The binder covers a mostly helical surface on a DUF1128 domain-containing protein from Bacillaceae. Two helical stretches and the loop between them present a mixture of hydrophobic and polar side chains, many of the latter acidic. The binder is a nanobody (VHH) that reaches this surface with all three CDRs. All structures and binding effects described here are computed, not measured.

Target sequence: MNLTEATDTNLKYILKEIAAHLQVVNSSIMDPEDYDLDKYDDLKMLYDIVKDKGQLSVSETQAFVQELAEIRK

Starting nanobody: EVQLVESGGGLVQPGGSLRLSCAASGRSFDLLAMAWYRQAPGKGRELVAGITVASRTDYADSVKGRFTISRDNAKNTLYLQMNSLRPEDTAVYYCAAMFFSSSPARLQNPSEFDYWGQGTLVTVSS

Predicted complex (target, then binder):
Amino acid sequence: MNLTEATDTNLKYILKEIAAHLQVVNSSIMDPEDYDLDKYDDLKMLYDIVKDKGQLSVSETQAFVQELAEIRK
Amino acid sequence: EVQLVESGGGLVQPGGSLRLSCAASGRSFDLLAMAWYRQAPGKGRELVAGITVASRTDYADSVKGRFTISRDNAKNTLYLQMNSLRPEDTAVYYCAAMFFSSSPARLQNPSEFDYWGQGTLVTVSS
């Protein structure tokens, strides 16, 4: 899957993968409609930072969710 | 958990230079946004320079062109190169960190930072 371009499909994909990595289910913070594509590069960078990491700590997870909230519309 | 230790402070004459270092211990240095803050006597803490997880930098207007923030992820170390120092730069300089901030705007609020060093004193005086 080519994640280089800021598309709605890619945005949905990276949010789904972030949710799985963080083990956060049923959270409205992961709703793709709450993010503009002009923030895609910021979201992609956060995804890239964490995708190859093991499980985040509780404090790292909470901080990640807070940063998503800052990016959100 | 992250521990931050500053070094490199001291006494320097106006026009001089110092390089501050902030060694981070603990996991995941590459997940940190970091900043240098300073506090002069009788004043609040102010942002000097910040660097996001995306390596975007921001500087206080009073230090632009004189100070440079940088980081070396291989050494888990944040730096502040301070040139053309002036007496008004006299302060305790603090290293601060938070996870994941990608926006310089968050770095402007000291209450966003979870981890702080003990500070290193910089005195600029004749």

Residues are numbered sequentially along each chain, without an antibody numbering scheme. Each mutant is compared with the working design, the best sequence up to that point.

The first mutant, R106Y, replaces a CDR3 arginine that forms a salt bridge with target Glu67 and lies against Glu70. Predicted affinity decreases sharply, and Arg106 stays. The mutant cannot be placed reliably on the target, possibly because a neutral ring cannot supply the charge that suits these glutamates.

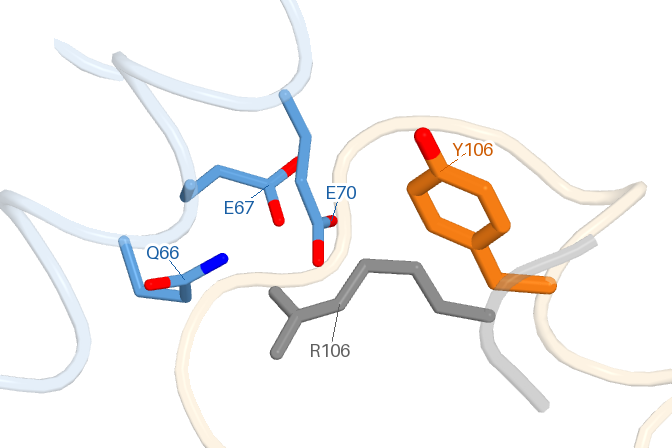
R106Y, with the old side chain in gray, the new one in orange, and target Gln66, Glu67 and Glu70 in blue. Dashes in these pictures mark polar contacts in a single prediction; the text counts only contacts that most of the models share.

E112Q neutralizes CDR3 Glu112, which hydrogen-bonds to target Gln66 and sits near the like-charged Glu70. Predicted affinity is essentially unchanged, so Glu112 remains. Gln112 makes no consistent target contact, and any relief from repulsion may be offset by the lost hydrogen bond.

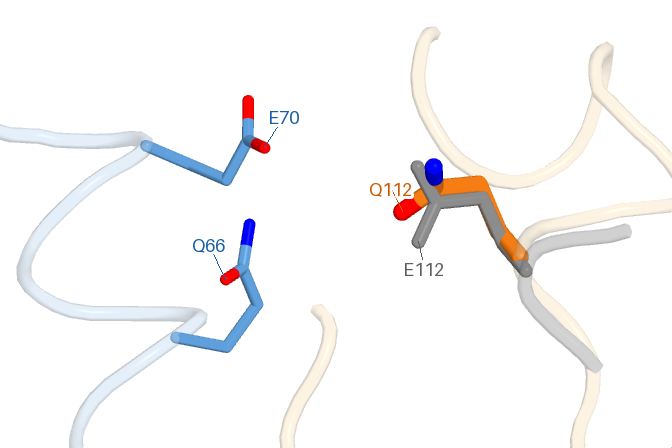
E112Q beside target Gln66 and Glu70.

R106A trims the arginine that meets target Glu67 and Glu70 to a methyl group. This substitution is expected to reduce affinity and is set aside. The modelled binding mode becomes uncertain, and loss of the salt bridge is again a plausible cause.

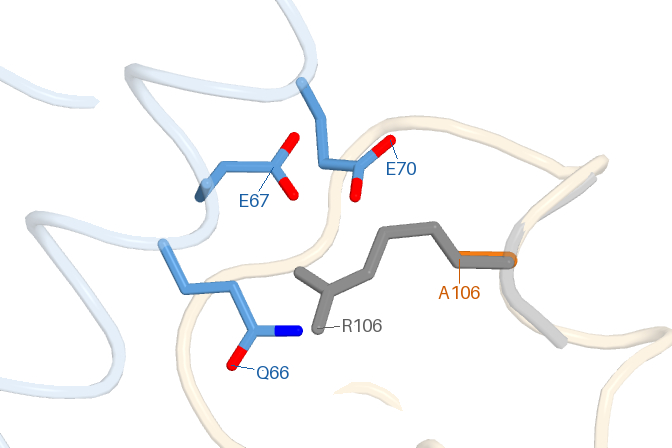
R106A overlaid on the working design's pose, with target Gln66, Glu67 and Glu70.

In CDR2, R56K exchanges an arginine paired with target Asp42 for another basic residue. The effect is computed to be neutral, and Arg56 is retained. Lys56 only grazes Asp42, suggesting that this salt bridge adds little or that a nearby positive charge suffices.

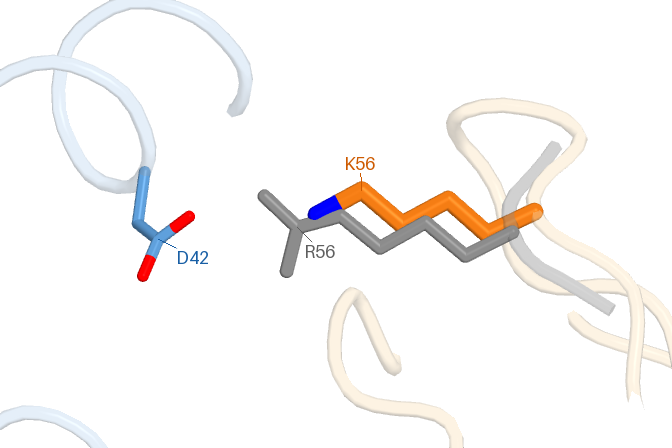
R56K next to target Asp42.

S101A removes the hydroxyl from CDR3 Ser101, which has only marginal contact with target Glu67. Predicted affinity increases, and this mutant becomes the working design. Ala101 meets Glu67 just as lightly, so its contacts do not explain the gain.

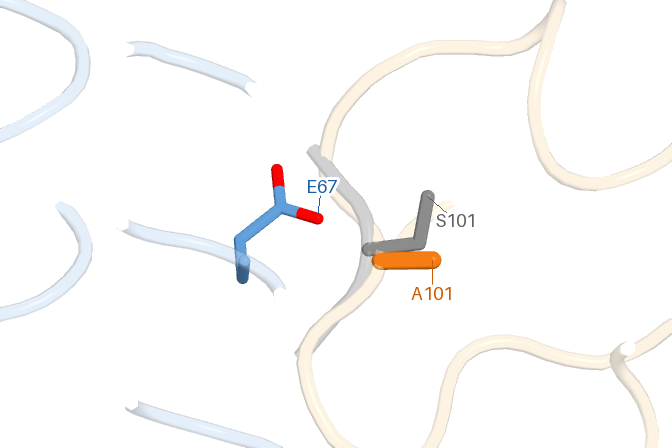
S101A near target Glu67.

F100V puts a small branched side chain in place of CDR3 Phe100, whose ring nestles among target Leu46, Val50, Leu56, Glu60, Ala63 and Phe64. The substitution is computed to be highly unfavorable and is dropped. No dependable pose emerges; valine is probably too short to fill this largely hydrophobic pocket.

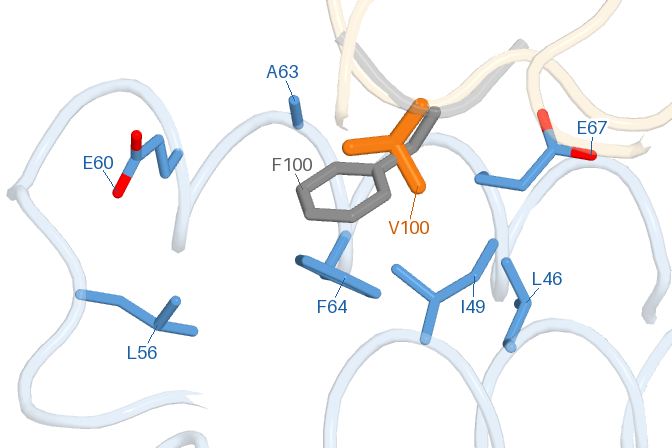
F100V with surrounding target residues, including Leu46, Leu56, Ala63 and Phe64.

F100Y adds a hydroxyl to the same ring in the same pocket. It is expected to hurt, so Phe100 stays. Tyr100 keeps most of the packing, loses target Leu56, gains Ile49 and Glu67, and hydrogen-bonds to the Glu60 backbone. Accommodating the polar group may shift the ring at a cost the new bond does not repay.

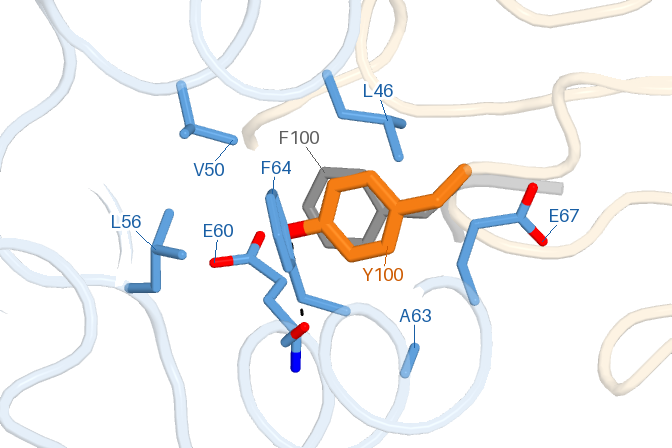
F100Y among target Leu46, Val50, Leu56, Glu60, Ala63, Phe64 and Glu67.

R106L places an aliphatic side chain where the binder's arginine pairs with target Glu67 and rests on Glu70. A large decrease in predicted affinity follows, and the arginine is kept. The complex is again poorly defined, which suggests that hydrophobic bulk is no replacement for positive charge here.

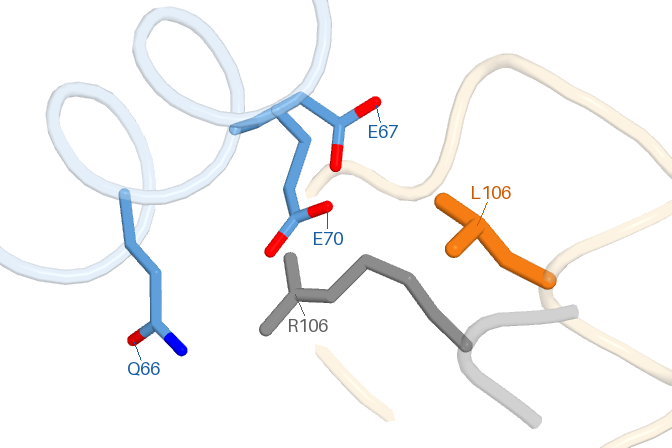
R106L facing target Gln66, Glu67 and Glu70.

A101I enlarges the working design's Ala101, which just brushes target Glu67. The substitution is expected to enhance affinity and is carried forward. Ile101 still has little contact with Glu67. Both steps from serine raise hydrophobicity and might influence how CDR3 settles, but the contacts offer no direct explanation.

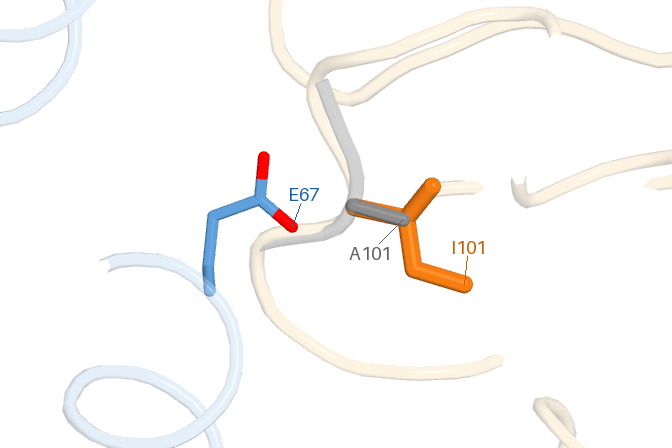
A101I alongside target Glu67.

A54L lengthens CDR2 Ala54, which rests against target Met45. It is computed to be favorable, and Leu54 joins Ile101 in the working design. The leucine reaches target Asp42 and Leu46 as well as Met45, probably burying helix surface that alanine leaves uncovered.

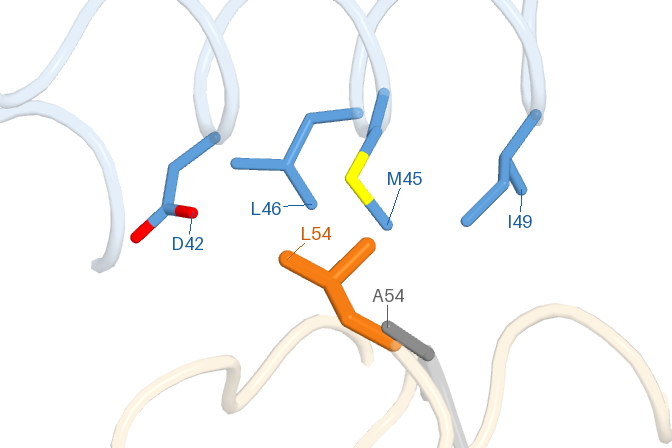
A54L with target Asp42, Met45, Leu46 and Ile49.

L54K introduces a charge where that leucine lies across target Asp42, Met45 and Leu46. Predicted affinity decreases steeply, so Leu54 is retained. Lys54 touches the same residues and even adds a salt bridge to Asp42 and a hydrogen bond to its backbone. These contacts do not account for the loss, but stripping water from a charged group beside a hydrophobic patch may outweigh them.

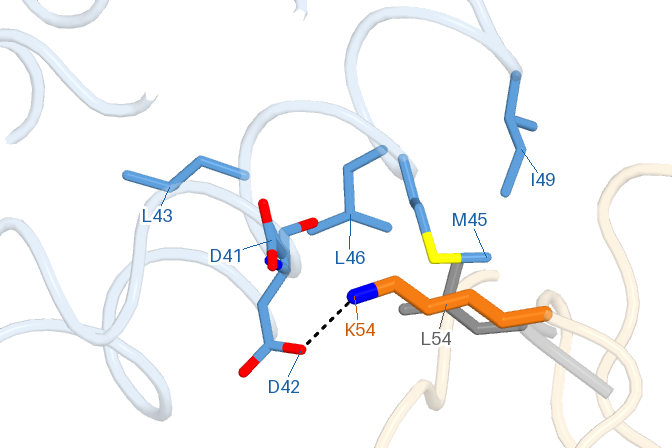
L54K and nearby target residues, including Asp42, Met45 and Leu46.

F99D swaps CDR3 Phe99, which leans on target Glu60, for a short acid. This mutant is computed to be unfavorable and is not kept. Asp99 brings its negative charge close to Glu60, while binder Ser28 loses its hydrogen bond to that glutamate and binder Arg27 gains packing against it. Repulsion and loss of the ring are both likely contributors.

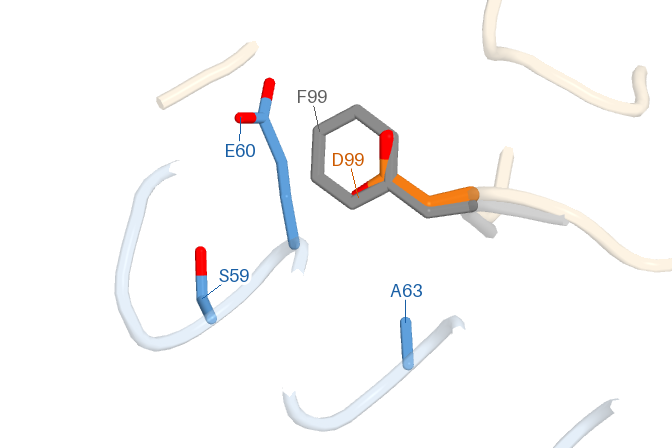
F99D beside target Ser59, Glu60 and Ala63.

F99Y adds a hydroxyl to that ring over target Glu60. It is expected neither to help nor to hurt, and Phe99 remains. Tyr99 preserves the Glu60 contact, and binder Arg27 now also lies against target Ser57 and Glu60. Either aromatic residue appears to serve at position 99.

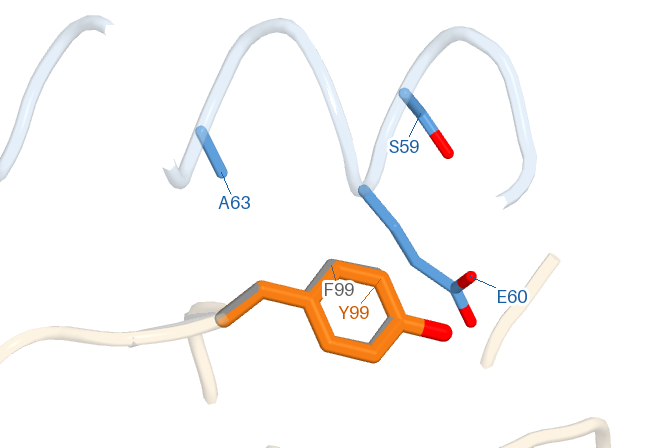
F99Y near target Ser59, Glu60 and Ala63.

In CDR1, D30K reverses the charge of Asp30, the salt-bridge partner of target Lys53. Predicted affinity holds about level, and the working design keeps Asp30. Lys30 only skims target Ile49, and the bridge from binder Arg27 to target Glu60 also disappears. These ion pairs may contribute little, as is common when water competes for the charges.

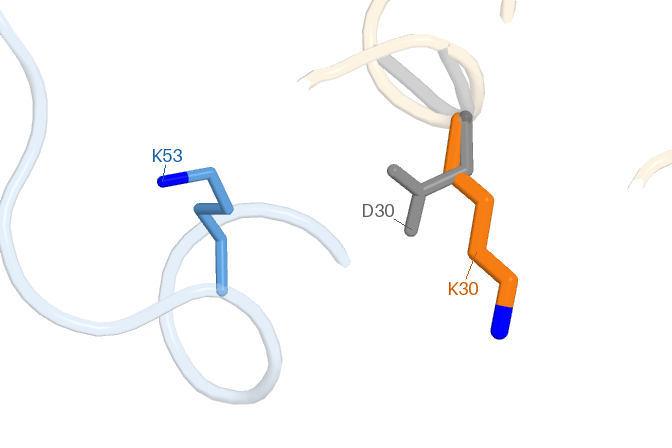
D30K opposite target Lys53.

F100I substitutes an aliphatic side chain for the ring that, in the working design, contacts target Val50, Leu56, Glu60, Ala63 and Phe64. The change is expected to reduce affinity and is discarded. Ile100 touches only Ala63, Phe64 and Glu67. Elsewhere, binder Phe99 gains contact with target Ser59, and binder Ser103 makes a backbone hydrogen bond to Glu67, apparently too little to make up for an underfilled pocket.

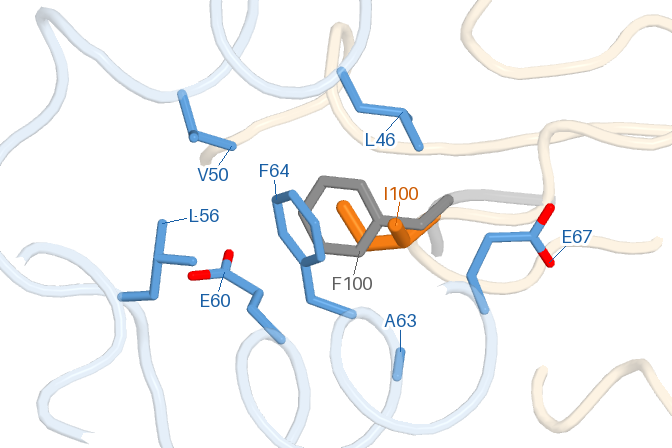
F100I amid target residues including Val50, Leu56, Ala63, Phe64 and Glu67.

F100K replaces the same pocket-bound ring with a flexible, positively charged chain. It is expected to hurt severely, and Phe100 is retained. The prediction settles on no trustworthy arrangement, plausibly because lysine lacks the ring's shape and is costly to bury among nonpolar residues.

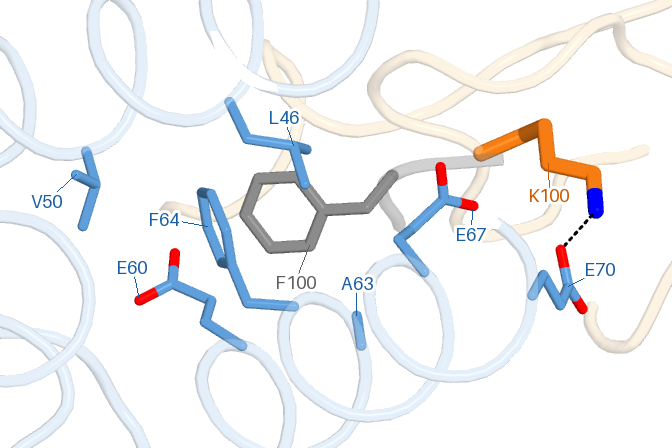
F100K with target residues including Val50, Glu60, Ala63 and Phe64.

The best design overall carries A54L and S101I, the latter by way of alanine. Its predicted affinity is far higher than that of the starting nanobody, and its interface is modelled with confidence.

Final nanobody: EVQLVESGGGLVQPGGSLRLSCAASGRSFDLLAMAWYRQAPGKGRELVAGITVLSRTDYADSVKGRFTISRDNAKNTLYLQMNSLRPEDTAVYYCAAMFFISSPARLQNPSEFDYWGQGTLVTVSS

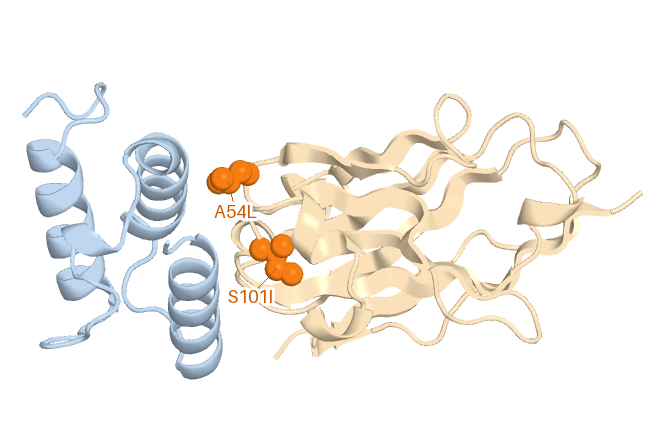
The whole final complex, with the target in pale blue, the binder in pale orange, and the side chains from A54L and S101I as orange spheres.

For this target, the predictions favor well-fitted hydrophobic side chains together with a well-placed positive charge. Binder position 100 does best with phenylalanine in the pocket formed by target Val50, Leu56, Glu60, Ala63 and Phe64. Position 106 does best with arginine against target Glu67 and Glu70, and position 54 with leucine over target Asp42, Met45 and Leu46. An aromatic ring suits position 99, and isoleucine is preferred at 101 for reasons the contacts leave open. Positions 30, 56 and 112 tolerate the substitutions tried.

The predictions argue against smaller or more polar residues at 100, neutral replacements at 106, an acid at 99 and lysine at 54. Although the target surface is rich in acids, an extra salt bridge or hydrogen bond is a poor trade for good nonpolar packing in these models.